# Side-chain replacements in a minibinder for a sigma factor domain

The starting design is a 92-residue minibinder that rests its first and third helices against a mostly helical site. Its target is an RNA polymerase sigma factor 70 region 4 type 2 domain-containing protein from Sphingobium baderi. All structures and binding effects here are computed, and would need experiments to confirm them.

Target sequence: MKSPVMSLPEDEDWDALFDLPHLTQRAYYLHRRNRLTVEQAAQRLGITREQADSYIRIAHRHVVAPYVN

Starting binder: SPELAARHLAMSLEVAEVLFPQSDRLHDLIAKVRSGELTREEALAKAEAVLEESKAAVRRIMAENPEVSSEELLEEQLRELRRMYEKAKRKL

This is the structural model for those sequences.
Amino acid sequence: MKSPVMSLPEDEDWDALFDLPHLTQRAYYLHRRNRLTVEQAAQRLGITREQADSYIRIAHRHVVAPYVN
Amino acid sequence: SPELAARHLAMSLEVAEVLFPQSDRLHDLIAKVRSGELTREEALAKAEAVLEESKAAVRRIMAENPEVSSEELLEEQLRELRRMYEKAKRKL
Repeated sequence: MKSPVMSLPEDEDWDALFDLPHLTQRAYYLHRRNRLTVEQAAQRLGITREQADSYIRIAHRHVVAPYVN
Repeated sequence: SPELAARHLAMSLEVAEVLFPQSDRLHDLIAKVRSGELTREEALAKAEAVLEESKAAVRRIMAENPEVSSEELLEEQLRELRRMYEKAKRKL
């Protein structure tokens, strides 16, 4: 089974979020840094769970790109 | 402890409420330089003020929550604020 390529240095790439749209940036930060569930992040931002999930996947891909070939 | 975990989460969310506006304000400054509303020099001075305000806010939040903060966590958060500022500065 293929492992997700989801490893991220905990404290080094948060500035990578700067280039992302507002809600994408915030959803990812709330989920990964603040450890909110996708649903909790969605509720805090006033968006749907599906939107938050989509934004988090986009942000994660962006942030981990330097570590995936 | 559930109580400490809840306090840590609450504090970390307060810190996020500093980081998110820092990002917004820095993006606004970049846009104003690109539109010609501000010179690069003017925007840089304002960006430095944003960084210093954000650092002060994070220090206050952590000082108000000593049971769930540490010098290491504070240094980490200040580094995040600075890295974001440096990234914005390179775009000015």

Binder helix 1 runs past the target's L36, N34 and Y29 toward F18, forming salt bridges with R44 and R26. Helix 3 meets the target's W14 and F18 and pairs charges with R33 and D19. Every replacement is in the binder, and each variant is built from and compared with the running best, initially this design.

## F20Q

Is F20Q likely to be harmful to binding? Prediction: yes, likely very harmful.

The binder's F20, on helix 1, packs against the target's R26, Y29 and L30. With glutamine there, no reliable bound structure emerges. A flexible, polar amide is probably a poor substitute for a broad hydrophobic ring.

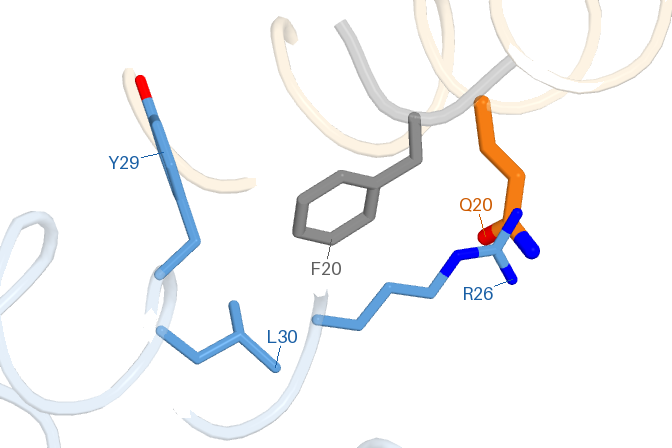
F20Q, overlaid on the earlier design's pose, with the old side chain in gray, the new in orange and target R26, Y29 and L30 in blue. The close-ups each come from a single predicted structure, whose polar contacts are dashed; only those that persist from model to model count as bonds in the text.

## F20N

True or false: F20N would cost the binder some of its predicted binding. Prediction: true, a great deal is lost.

Again the binder cannot be placed with confidence. Asparagine is polar and shorter still, so it presumably covers even less of the target's Y29 and L30.

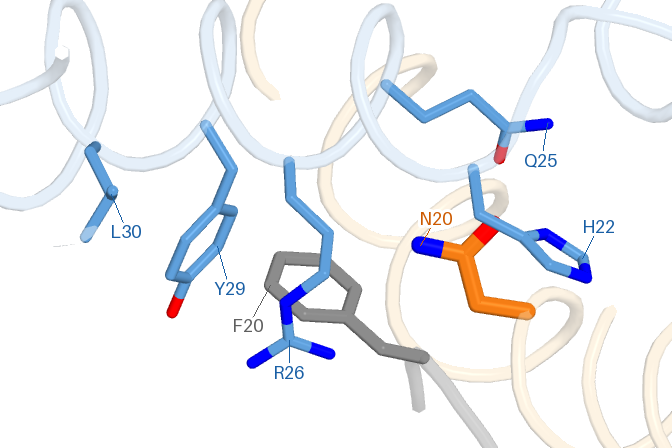
F20N near target H22, Q25, R26, Y29 and L30.

## E17Q

Is predicted binding gained or reduced with E17Q? Prediction: sharply reduced.

The binder's E17, on helix 1, forms a salt bridge with target R44. Glutamine keeps the shape but drops the charge, and no dependable pose results. The charge itself appears to matter.

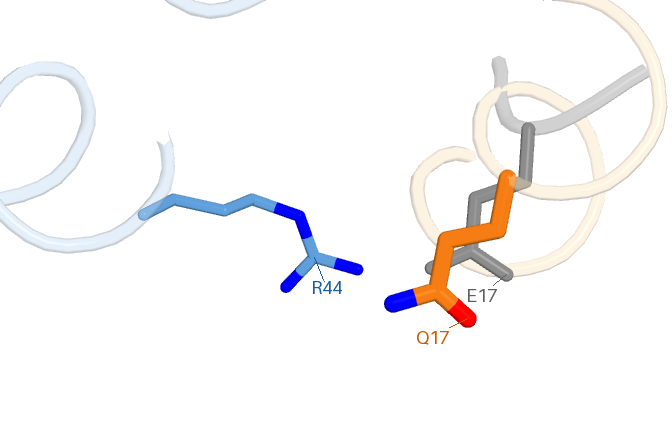
E17Q overlaid on the earlier design's pose, beside target R44.

## F20Y, E76K and K91R

Are F20Y, E76K and K91R likely to harm binding? Prediction: yes, likely severely.

Tyrosine adds a hydroxyl to the binder's ring at 20. On helix 3, lysine puts a positive charge where E76 paired with target R33, while arginine preserves the charge K91 offered target D19. Repulsion from R33 is plausible, but the pose is uncertain and no single replacement can be blamed.

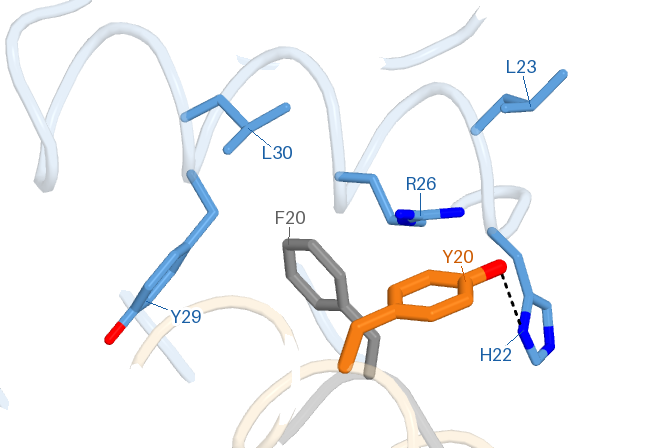
F20Y near target H22, R26, Y29 and L30.

## H8F, E76S and Q77Y

True or false: H8F, E76S and Q77Y would cost the binder some predicted binding. Prediction: false; it gains binding.

On helix 1, H8 had no lasting contact, whereas F8 packs on target M6. On helix 3, S76 trades the salt bridge to target R33 for a hydrogen bond. Y77 lies against that arginine, which Q77 only grazed. Elsewhere, binder R83 gains packing on target D13, and binder E80 loses its hydrogen bond to target W14.

The added aromatic surface may help, though the replacements are not tested separately. All three carry forward in the new running best.

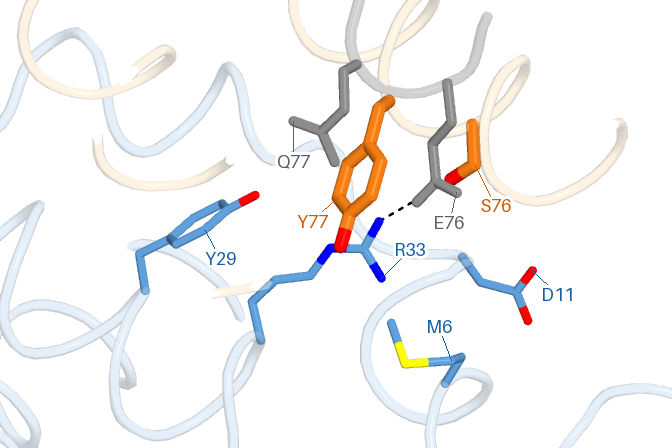
E76S and Q77Y with target M6, D11, Y29 and R33.

## L9V, A88Q and K91Q

Is predicted binding gained or reduced with L9V, A88Q and K91Q? Prediction: greatly reduced.

Binder L9 packed on target L36, but the shorter valine only brushes N34. At the other end of the site, Q88 gives up alanine's contact with target F18, and Q91 loses both F18 and the salt bridge to D19. Binder L26 and H27 also lose contacts with F18, suggesting that the cluster around this ring loosens.

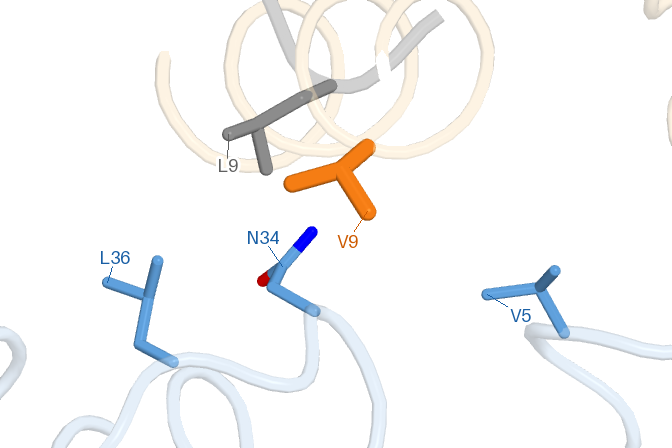
L9V with target V5, N34 and L36.

## L9Y, E17K and M84T

Are L9Y, E17K and M84T likely to be harmful to binding? Prediction: yes, likely very harmful.

Tyrosine brings a bulky ring to the contact with target L36, lysine reverses the charge facing R44, and threonine shortens a helix 3 side chain that packed on F18. No trustworthy complex emerges. Given E17Q, losing the acid could be enough, though the others may contribute.

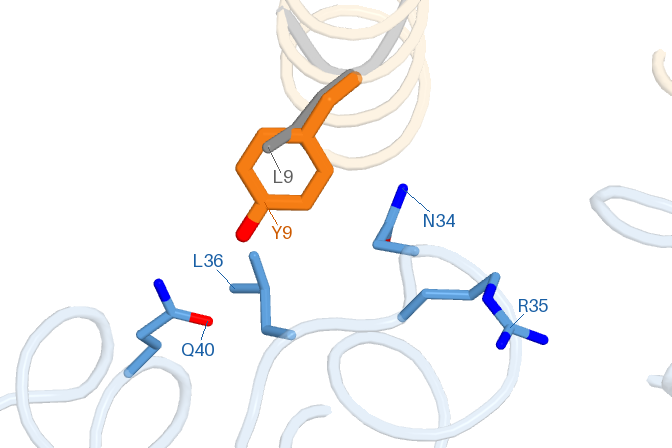
L9Y overlaid on the earlier design's pose, near target N34, R35, L36 and Q40.

## L13I, E80L and R83P

True or false: L13I, E80L and R83P would weaken predicted binding. Prediction: true, and by a wide margin.

Binder L13 packed on target N34, L36 and R44, and isoleucine alters that shape. Leucine at 80 cannot reproduce glutamate's hydrogen bond to target Y29 or its salt bridge to R33. Proline at 83 removes the charge paired with target D13 and D15 and may distort helix 3. With no reliable pose, these explanations remain tentative.

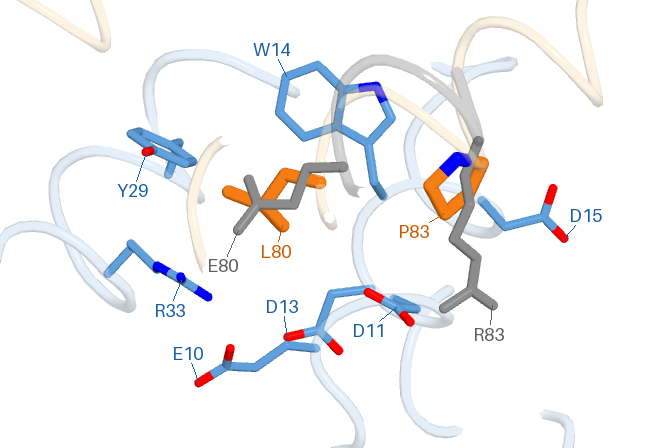
E80L and R83P near target D13, W14, D15, Y29 and R33.

## P21E, A31E and M62A

Is predicted binding gained or reduced with P21E, A31E and M62A? Prediction: gained.

None of these positions holds a steady target contact before or after, and binder R83 even loses its packing on target D13. The contacts do not explain the gain, although removing a proline from helix 1 might steady it. All three replacements join the running best.

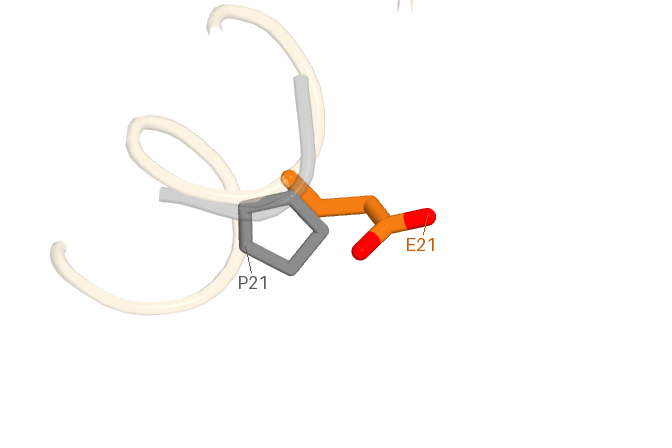
P21E, with no target residue close enough to draw.

## F20Y, R83L and M84Y

Are F20Y, R83L and M84Y likely to harm binding? Prediction: yes, likely severely.

Binder Y20 still packs on target R26 and Y29 and adds a hydrogen bond to the R26 backbone, but it loses L30. L83 touches target D11 and forfeits the salt bridges to D13 and D15. Y84 keeps target F18 and reaches L17 and Q25. Target R26 also switches its salt bridge from binder D24 to E17. The new contacts apparently fail to make up for those displaced.

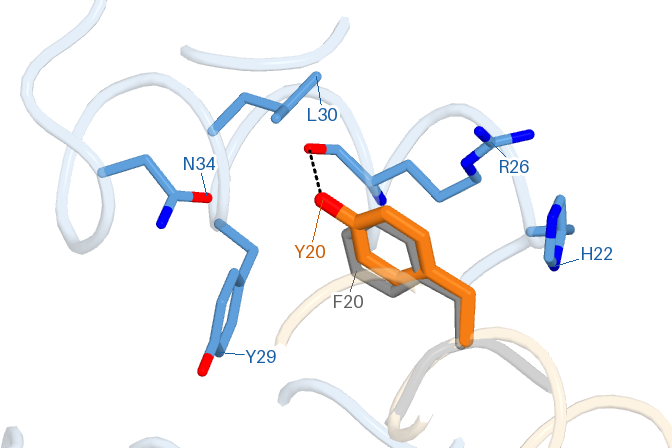
F20Y, with the old binder overlaid on the new pose, near target R26, Y29 and L30.

## K55E

True or false: K55E would cost the binder some predicted binding. Prediction: false; binding is about the same.

Neither lysine nor glutamate at this helix 2 position makes lasting contact with the target, which probably explains the tolerance. The running best keeps K55.

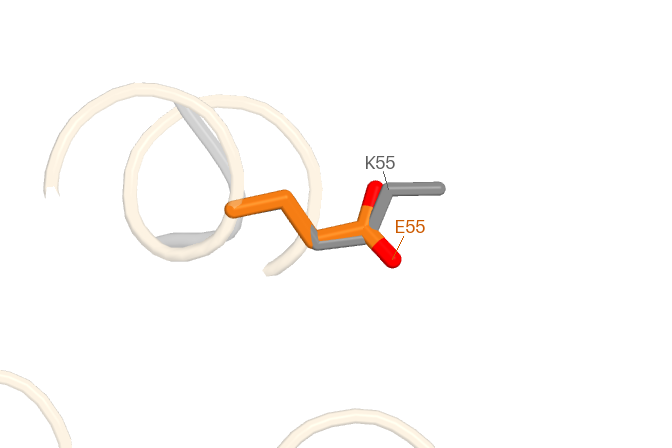
K55E, with no target residue within drawing range.

## E48R

Is predicted binding gained or reduced with E48R? Prediction: gained.

This helix 2 position has no steady target contact with either side chain, yet the interface shifts. Binder L19 now packs on target W14, while binder E80 regains its hydrogen bond to W14 and touches D11. Binder Y77 leaves target R33, and binder R83 loses its salt bridge to D13. The effect seems indirect, and its cause is unclear. E48R enters the running best.

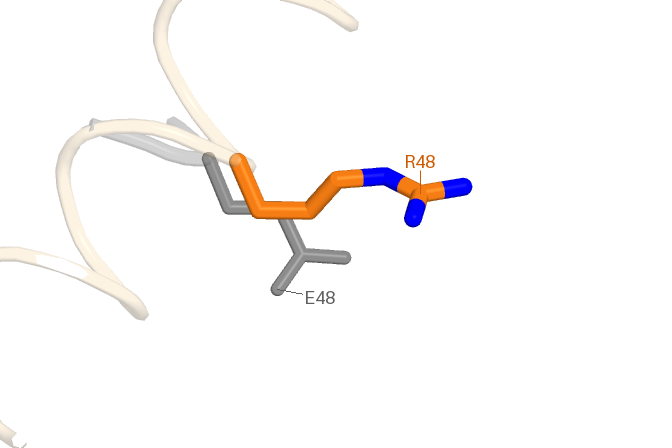
E48R, with no target residue near enough to show.

## F20I, S23V and R83N

Are F20I, S23V and R83N likely to be harmful to binding? Prediction: yes, likely very harmful.

Isoleucine keeps position 20 hydrophobic but lacks the flat ring. Valine removes the hydroxyl with which binder S23 bonded to target Q25, and asparagine removes the charge R83 paired with target D15. The bound structure is too uncertain to show which loss matters most.

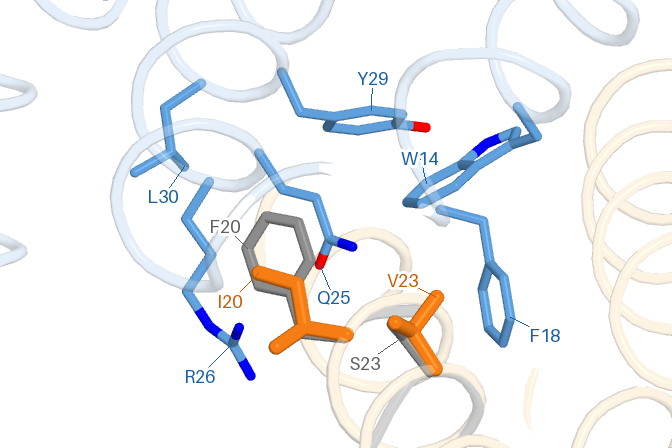
F20I and S23V overlaid on the earlier design's pose, near target F18, Q25, R26, Y29 and L30.

## L19W, E75D and E80Q

True or false: L19W, E75D and E80Q would reduce predicted binding. Prediction: true, binding is lost.

On helix 1, W19 keeps leucine's contacts with target W14 and Y29 and adds L17 and Q25. Position 75 stays out of contact. Q80 escapes the like charge of target E10 but retains only packing on W14, losing the hydrogen bonds to W14 and Y29 and the salt bridge to R33. That polar network may be worth more than the extra packing.

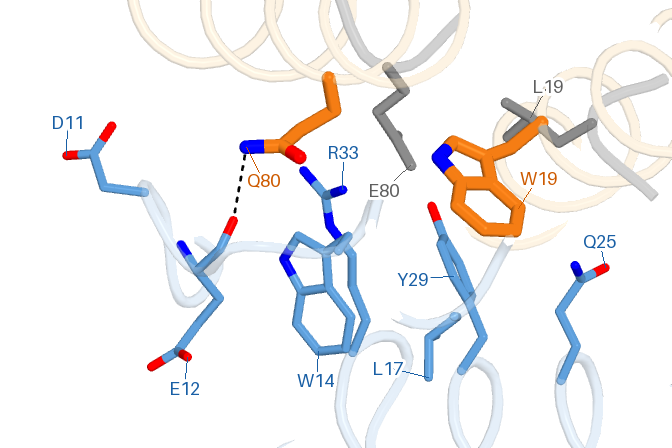
E80Q and L19W with target W14, L17, Q25, Y29 and R33.

## T39S

Is predicted binding gained or reduced with T39S? Prediction: neither; it is essentially unchanged.

This binder loop position has no persistent target contact either way, and serine is a conservative substitute. The running best retains T39.

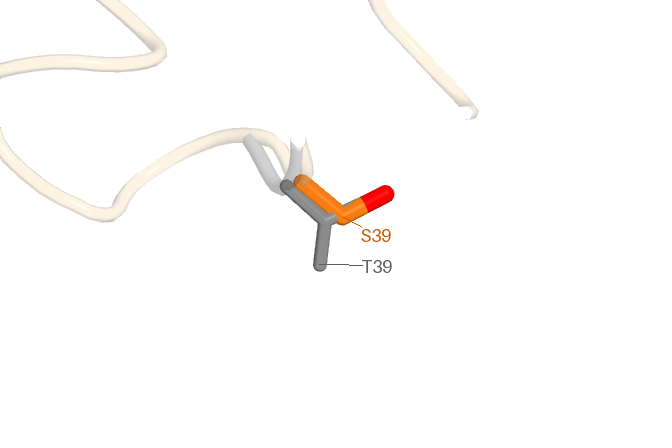
T39S, with no target residue close enough to draw.

## L9A, L19F and M84T

Are L9A, L19F and M84T likely to harm binding? Prediction: yes, likely harmful.

Binder A9 no longer reaches target L36. F19 keeps target Y29 and T84 keeps target F18, but both lose W14. Binder S12 also loses a hydrogen bond to target N34. Thinner packing around W14 and L36 is a plausible cause.

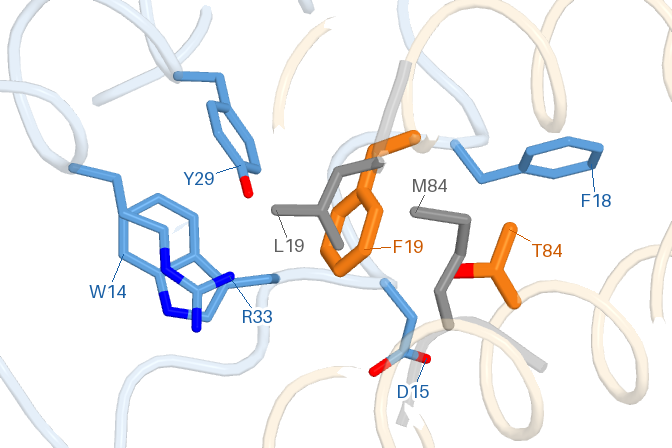
L19F and M84T with target W14, F18 and Y29.

## The final design

The best design overall is the E48R variant, which also carries H8F, P21E, A31E, M62A, E76S and Q77Y. It has a confidently modelled interface and is predicted to bind far better than the start. None of the replaced residues is among its steady target contacts, so the gains may be largely indirect.

Final binder: SPELAARFLAMSLEVAEVLFEQSDRLHDLIEKVRSGELTREEALAKARAVLEESKAAVRRIAAENPEVSSEELLESYLRELRRMYEKAKRKL

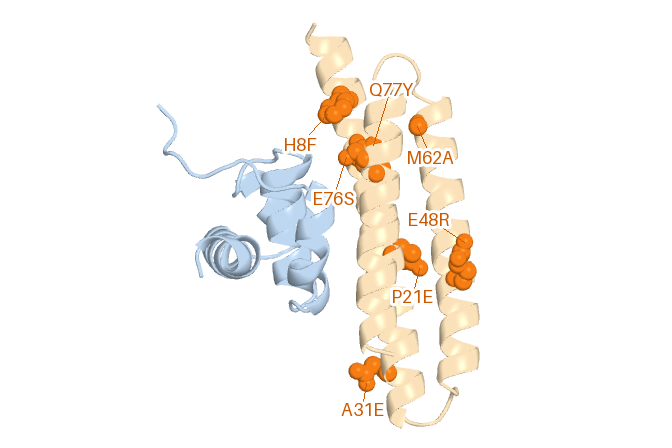
The final complex, with the target pale blue, the binder pale orange and side chains that differ from the start as orange spheres.

## What this target wants from a binder

On binder helix 1, the predictions favor phenylalanine at 20 against target R26, Y29 and L30, and an acid at 17 facing R44. Single replacements support both, while the other interface preferences rest on grouped changes or modelled contacts.

The favored design keeps leucines at 9 and 13 by the target's L36 and N34, and binder L19 and M84 against target W14. Binder L26, H27, I30, M84 and A88 surround target F18, while serines at 12 and 23 hydrogen-bond to target N34 and Q25. Charges are matched too: binder D24 meets target R26, binder E80 meets R33, and binder R83, K87, R90 and K91 face the acidic D15 and D19.

The predictions argue against replacing the binder's F20, neutralizing E17 or E80, shortening L9, or stripping positive charge from the far end of helix 3. They favor preserving this core and exploring the positions around and behind it.